Reading a nanobody interface, one substitution at a time

The starting design is a 120-residue nanobody that sits against helices and neighbouring loops of a pyruvate:ferredoxin oxidoreductase core domain-containing protein from Verrucomicrobiota. Every structure and binding effect here, however believable, is computed rather than measured.

Target sequence: MASTLSAPEVYGPEEGEVLLIGWGSTWGPIREAVDTALKNEQQLSAIHLRHIHPMPDGIDNIIEKFNKSIVIEMNDEGLYGYGQLATLLRARYANPNIHSITKTDGLGYKIREIIAGIENITGQ

Starting design: QVQLQESGGGLVQPGGSLRLSCTASESIDDFFLLGWYRQISGKERELVARISKLLGTNDYSDSVKGRFTITRDNTKNTVYLQMNSLKRGDTAVYYCNAKRIDDDELEDIWGQGTQVTVSS

Predicted complex (target, then binder):
């Protein structure tokens, strides 16, 4: 028996260019960023992880449907410039297309901050 | 308040070329969508070309693919539309559009438009 936890549901399109991955207190702002993108014909998607010990099955199947996955977290960056969850997922799935946005000021994310972070990763 | 100023429109023969410019009064770095739309007389405004900084992609309508190229120059706060192999059906008012989030609200900004006329 691998895991008893189900994979999170995808908010937004189930495949595309960019997947946002959140945990902890990030869901509200992430959902609003996705809603804003969809209203403007930009296919942005997200999942929210409630549990990481044990990690739910099927997260890698979701991630592989997107060209980039971006973990959004409130943690400080580690030694290699990735937050805790981003580091865990990159190591667990050996996936270089998992990127990281972190915030260290103790304040919740604003939509503008999420969008700016995505743009820095997409390189436009 | 951000302003967009289009230029480069005019009269051109079929098969000719024009380059449209759209200059913003502020930095364009904050805009997650930058694009050109056109309105053919008697029709609704339609997408021509768009840069998505959010997705890292450029979108073109099928009618202009291979003929038009959208680019940007952040140092000049300018978005360009290079229009090659122009056809009479490309005659329209061309509008620049930019979208950003400021204080968690969408700003959707349009220029005044520039006329492109393809005629012999």
């Amino acid at each position: 028996m691998a895991s008893t936890l189900s994979a999170p549901e995808v908010y937004g399109p189930e495949e595309g260019e960019v997947l946002l991955i959140g945990w902890g207190s990030t869901w509200g702002p992430i959902r609003e960023a996705v809603d804003t993108a969809l209203k403007n014909e930009q296919q942005l998607s997200a999942i929210h992880l409630r549990h990481i010990h044990p990690m739910p099955d099927g997260i890698d199947n979701i991630i592989e449907k997107f060209n980039k996955s971006i973990v959004i977290e409130m943690n400080d960056e580690g030694l290699y410039g990735y937050g805790q969850l981003a580091t865990l997922l990159r190591a667990r799935y050996a996936n270089p297309n998992i990127h990281s946005i972190t915030k260290t000021d103790g304040l919740g994310y604003k939509i503008r901050e999420i969008i700016a972070g995505i743009e820095n990763i997409t390189g436009q | 308040q951000v302003q967009l100023q289009e230029s480069g429109g005019g009269l051109v023969q079929p098969g000719g070329s024009l380059r449209l410019s759209c200059t913003a009064s502020e930095s364009i770095d904050d805009f997650f969508l930058l694009g050109w739309y056109r309105q053919i007389s008697g029709k609704e405004r339609e997408l021509v070309a768009r840069i998505s900084k959010l997705l890292g992609t450029n979108d073109y309508s099928d009618s202009v693919k291979g003929r038009f190229t959208i680019t940007r120059d952040n140092t000049k706060n300018t978005v360009y539309l290079q229009m090659n192999s122009l056809k009479r059906g490309d005659t329209a008012v061309y509008y620049c559009n930019a979208k950003r989030i400021d204080d968690d609200e969408l700003e959707d900004i349009w220029g005044q438009g520039t006329q492109v006329t393809v005629s012999s």

Numbering runs sequentially along each chain, with no antibody scheme. Of the nanobody's three binding loops, CDR1 rests Phe32 on target Ile115 and Leu33 on target Gln42. In CDR2, Arg50 forms a salt bridge with target Glu41, Ser52 hydrogen-bonds to target Gln42, and Leu54 and Leu55 lie alongside. CDR3 sets Lys99 against target Asn40 and Ile101 against target Thr36, Arg112 and Ile115. Each trial makes one substitution in the parent sequence, meaning the best design so far.

1. What does Leu55Ser do in CDR2? Prediction: the design binds more weakly. Leucine touches target Glu17, Val18 and Gln42, while the short, polar serine reaches only Glu17. The lost nonpolar contact is the likely cost.

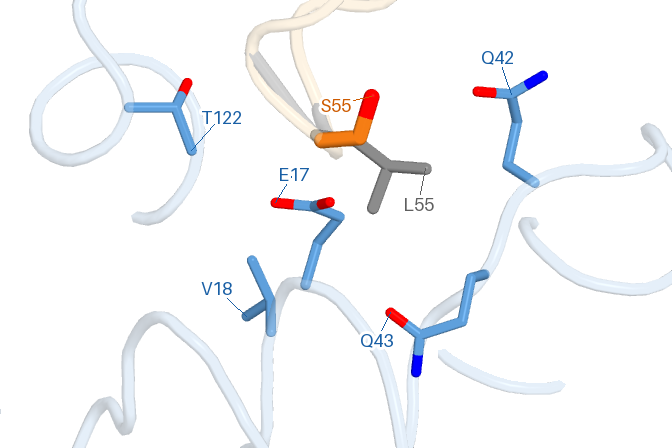
Leu55Ser near target Glu17, Val18 and Gln42, with the old side chain gray, the new one orange and target residues blue. In every panel, a dashed line is a polar contact in that particular model; only those that persist from model to model count as bonds in the text.

2. How does Leu55Ala compare with the parent sequence? Prediction: affinity is much lower. Alanine also keeps only target Glu17, and a new hydrogen bond from binder Lys99 to target Asn40 does not compensate. Being nonpolar seems insufficient without leucine's reach, though the contacts do not explain why alanine fares worse than serine.

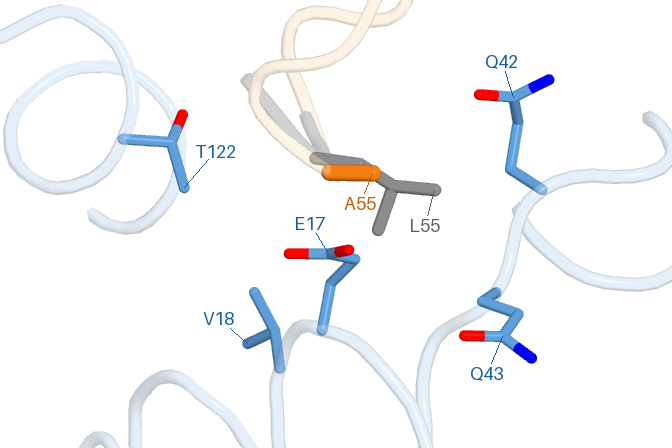
Leu55Ala with target Glu17, Val18 and Gln42.

3. Does Thr57Ser, also in CDR2, alter binding? Prediction: affinity is essentially unchanged. Threonine leans on target Glu17, whereas serine, a methyl group smaller, has no lasting contact with the target. That contact apparently contributes little.

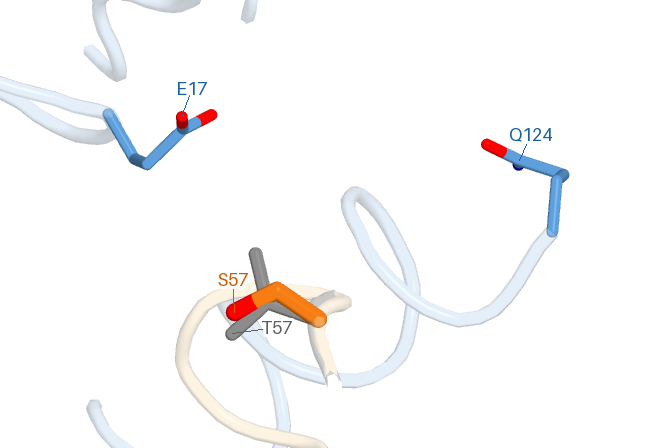
Thr57Ser with target Glu17 and Gln124.

4. What follows from Gly56Glu in the same loop? Prediction: the design ranks about level with the parent sequence. Glycine's backbone hydrogen bond to target Gln124 gives way to glutamate resting on target Thr122, which also gains a hydrogen bond from the backbone of binder Leu54. Binder Lys53 stops touching Gln124, and framework Arg72 loses its hydrogen bond there. Gains and losses may cancel.

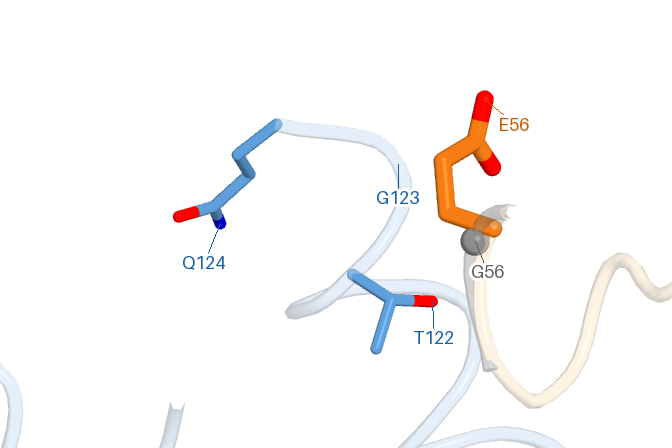
Gly56Glu with target Thr122, Gly123 and Gln124.

5. How does Ile101Leu fare in CDR3? Prediction: affinity stays about the same. Leucine keeps target Arg112 and exchanges Thr36 and Ile115 for Ile111, while binder Asp104 gains a hydrogen bond to the Arg112 backbone. The two equally sized side chains seem to cover different parts of this helical surface about equally well.

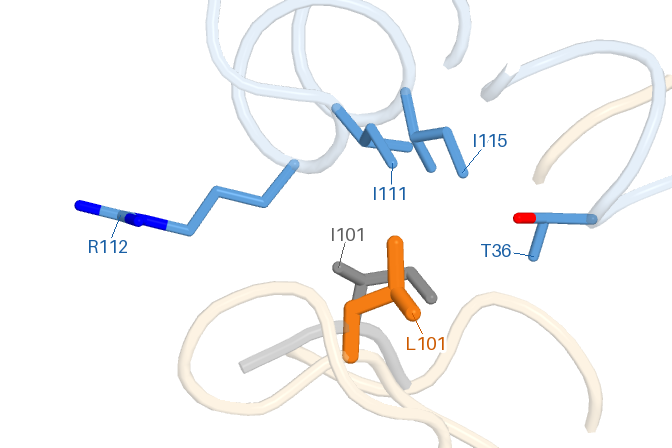
Ile101Leu with target Thr36, Ile111, Arg112 and Ile115.

6. What about Asp102Tyr, next door? Prediction: there is no appreciable change in affinity. Aspartate only grazes target Arg112, and tyrosine finds no steady partner. Such a large chemical change probably goes unnoticed because this side chain lies at the edge of the interface.

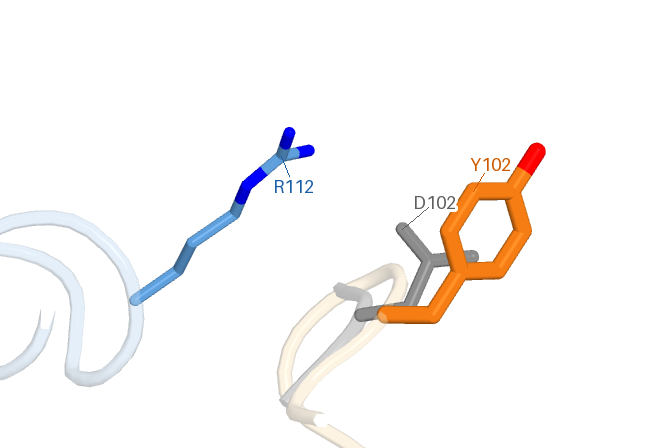
Asp102Tyr with target Arg112.

7. What is the effect of Leu33Thr in CDR1? Prediction: affinity decreases. Both side chains touch target Gln42, which binder Phe32 now meets too. CDR2 trades its Lys53 contact with target Gln124 for a Leu54 backbone hydrogen bond to target Thr122, and the binder's Arg72 bond is lost. Those shifts also occur in trial 4 without penalty, so threonine's smaller nonpolar surface is the likelier cause.

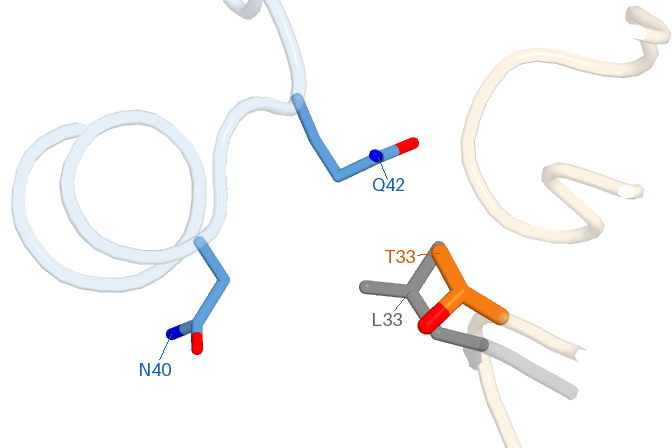
Leu33Thr with target Asn40 and Gln42.

8. Where does Phe31Ile, also in CDR1, leave the design? Prediction: it ranks lower. Either side chain merely brushes target Glu119. Binder Asp30 gains a salt bridge with target Arg112, and the same shift from target Gln124 to Thr122 recurs. The contacts offer no clear explanation, although the ring may help shape the loop.

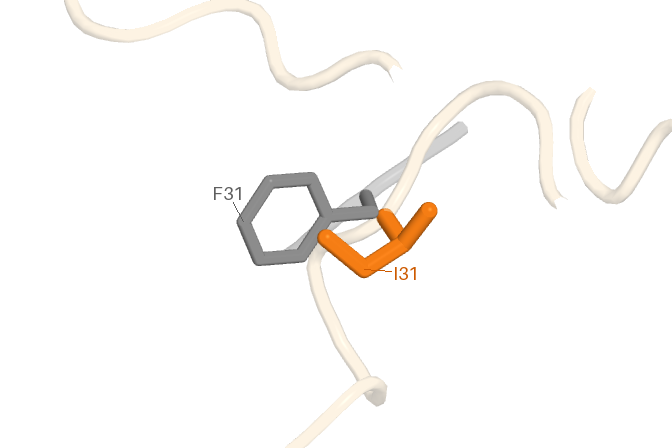
Close-up of Phe31Ile, with no target residue near enough to be drawn.

9. What happens with Leu54Ser in CDR2? Prediction: affinity falls sharply. Leucine nestles among target Ala37, Gln42, Ile115 and Ile118, a largely hydrophobic patch that serine only skims. Binder Leu55 loses target Glu17 and binder Arg72 its bond to target Gln124, while binder Lys53 gains a salt bridge with target Glu119. That charge pair seems a poor substitute for burying a leucine.

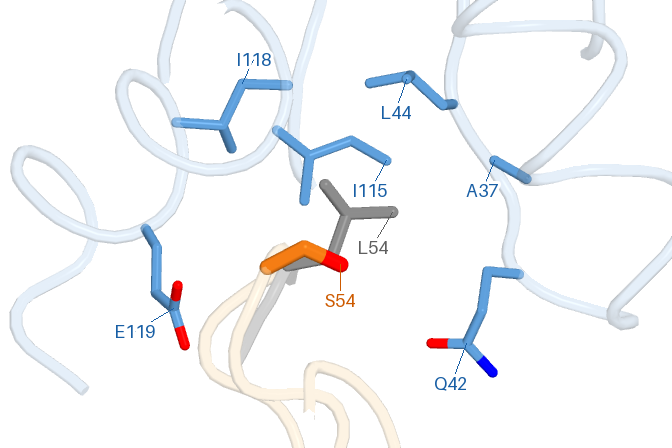
Leu54Ser with target Ala37, Gln42, Ile115 and Ile118.

10. What does Gly56Ala do in CDR2? Prediction: the design binds more tightly, and it becomes the parent sequence. Alanine rests on target Thr122, which the backbone of binder Leu54 now hydrogen-bonds. Binder residues 53, 56 and 72 lose their former links to target Gln124, and binder Leu55 leaves target Glu17. Glutamate makes nearly the same exchange without benefit, so alanine may succeed by supplying the contact without a long, charged side chain near an acidic surface.

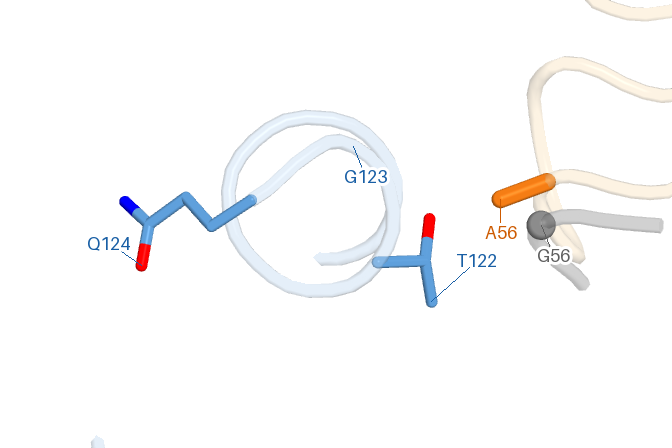
Gly56Ala with target Thr122, Gly123 and Gln124.

11. With Ala56 in place, how does Leu55Lys fare? Prediction: affinity is lower. Lysine gives up leucine's contacts with target Val18 and Gln42, touching Glu17 and making a backbone hydrogen bond to Gln124 instead. Binder Leu54 regains target Ala37, and binder Asn58 and Arg72 find polar partners, but Leu54 and Ala56 both release target Thr122. Together with serine and alanine, this suggests that position 55 needs both bulk and hydrophobicity.

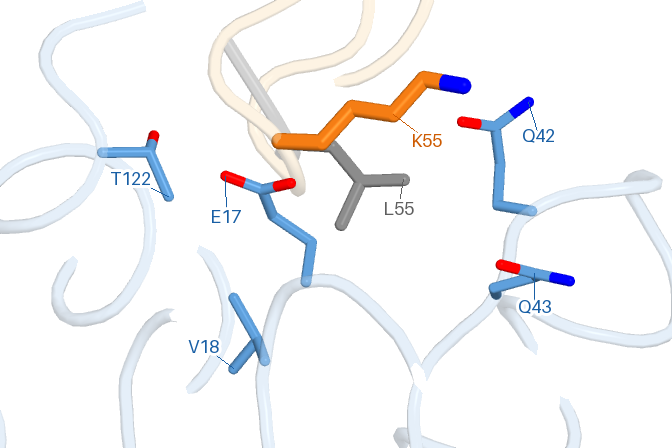
Leu55Lys with target Glu17, Val18, Gln42 and Thr122.

12. What comes of Leu33Pro in CDR1? Prediction: the design ranks far lower. In this parent sequence leucine touches target Asn40 and Gln42. With proline the complex cannot be modelled reliably, so its contacts are unknown. Proline restricts the backbone and lacks an amide hydrogen, which could distort the end of the loop.

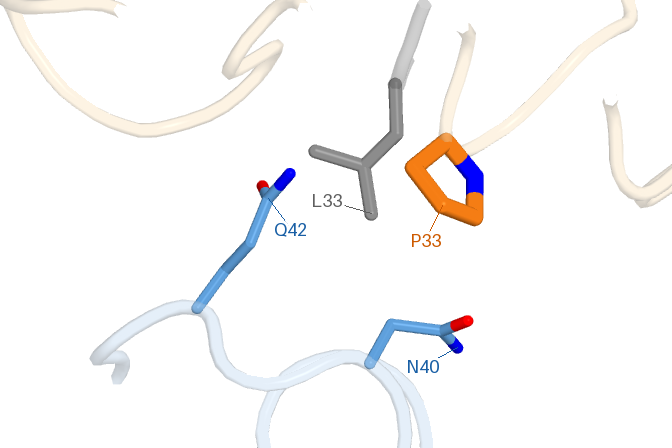
Leu33Pro with target Asn40 and Gln42.

13. How does Ile101Phe in CDR3 affect binding? Prediction: affinity increases, and the substitution joins Ala56 in the parent sequence. Isoleucine here reaches target Ile111 and Arg112, while the ring also spans Thr36 and Ile115. Binder Asp103 gains contact with target Lys110 and a backbone-to-backbone hydrogen bond with Arg112. Binder Asp59 hydrogen-bonds to target Gln42, although binder Leu55 loses target Val18. Phenylalanine appears to fill a surface that isoleucine and leucine each cover only partly.

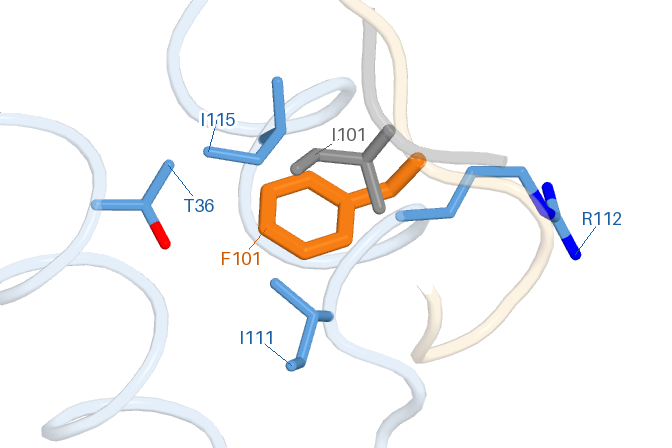
Ile101Phe with target Thr36, Ile111, Arg112 and Ile115.

14. What does Phe32Lys do in CDR1? Prediction: the design binds more weakly. Phenylalanine lies against target Thr36 and Ile115, while lysine keeps Ile115 and forms a salt bridge with Glu119. Binder Phe101 also loses Thr36, and binder Asp59 and Asp103 lose their contacts with target Gln42 and Lys110. Gains at binder Leu55, Thr57 and Lys99 do not offset this, suggesting that the ring supports a shared hydrophobic cluster.

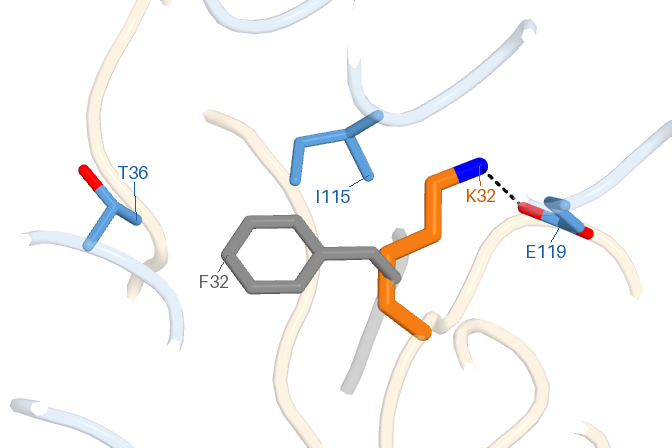
Phe32Lys with target Thr36, Ile115 and Glu119.

15. What is the result of Asp104Tyr in CDR3? Prediction: affinity decreases. Aspartate touches target Lys110 and Ile111 and hydrogen-bonds to the Ile111 backbone, whereas tyrosine keeps only Lys110. Binder Asp102 and Asp103 pick up polar contacts nearby, yet these seem unable to replace a small, negative hydrogen-bond acceptor at the start of a helix.

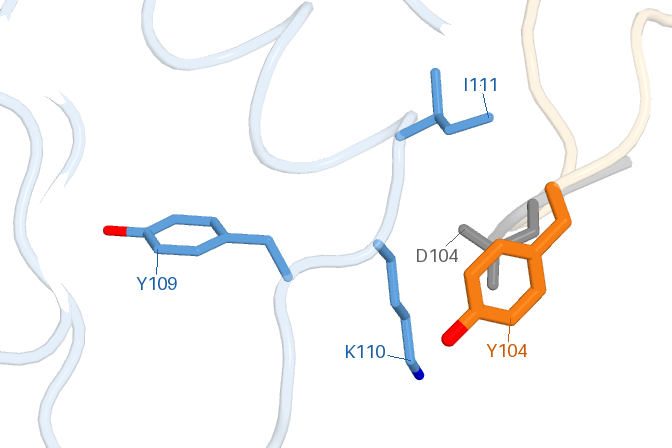
Asp104Tyr with target Tyr109, Lys110 and Ile111.

16. How does Leu106Ile, further along CDR3, turn out? Prediction: affinity is much lower. Both isomers touch target Thr36, so that contact does not explain the drop. Elsewhere, binder Phe32, Leu33 and Asp59 lose target Ile115, Asn40 and Gln42 respectively, while binder Leu55, Thr57 and Lys99 gain contacts. Branching closer to the backbone may change how the loops sit together.

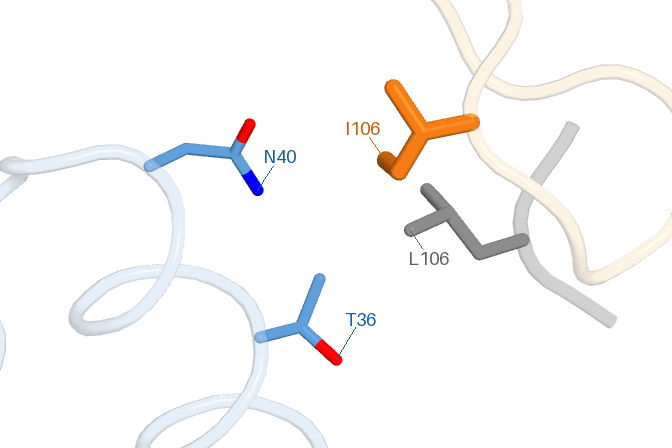
Leu106Ile with target Thr36 and Asn40.

17. What does Ser52Asn do in CDR2? Prediction: the design binds far more weakly. Asparagine retains serine's hydrogen bond to target Gln42 and presses against that residue as well. However, binder Leu54 loses Gln42, and binder Arg50 loses its salt bridge with target Glu41. The larger side chain probably crowds this spot.

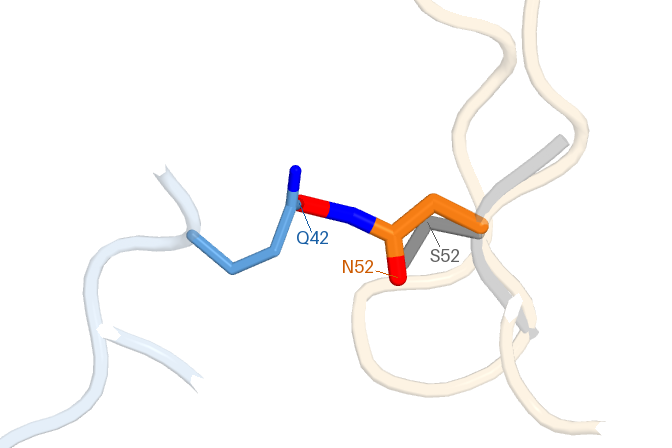
Ser52Asn with target Gln42.

The best design overall carries Gly56Ala and Ile101Phe. It is predicted to bind more tightly than the starting design, and its interface is modelled with confidence.

Final design: QVQLQESGGGLVQPGGSLRLSCTASESIDDFFLLGWYRQISGKERELVARISKLLATNDYSDSVKGRFTITRDNTKNTVYLQMNSLKRGDTAVYYCNAKRFDDDELEDIWGQGTQVTVSS

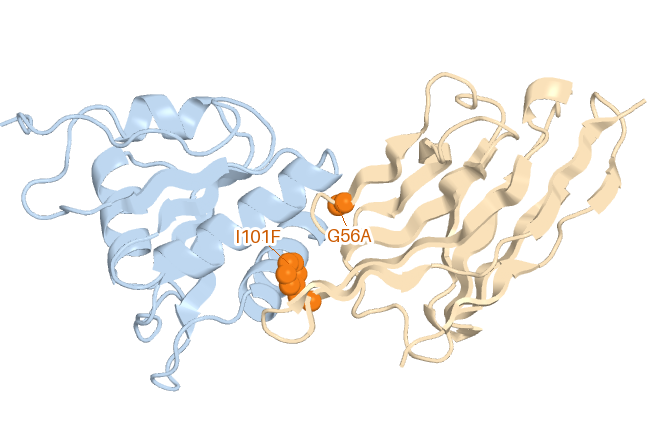
The final complex, with the target pale blue, the binder pale orange and the side chains that differ from the start as orange spheres.

For this target, the predictions favor hydrophobic coverage of the helical surface around its Thr36, Ile111, Ile115 and Ile118. On the binder, that means aromatic rings at 32 and 101 and leucine at 54, supported by leucines at 33, 55 and 106. They also favor a small alanine at binder position 56, against target Thr122, and keeping binder Phe31, though its role is unclear.

Among polar contacts, the predictions favor a compact binder Ser52 at target Gln42, leaving binder Arg50 paired with target Glu41, and binder Asp104 at the backbone of target Ile111. Binder positions 57 and 102 tolerate the substitutions tried. The changes to avoid are shrinking the leucines, putting lysine at 32 or 55, proline at 33 or isoleucine at 106, and adding bulk at 52 or 104. In these models, a new salt bridge does not make up for lost hydrophobic contact.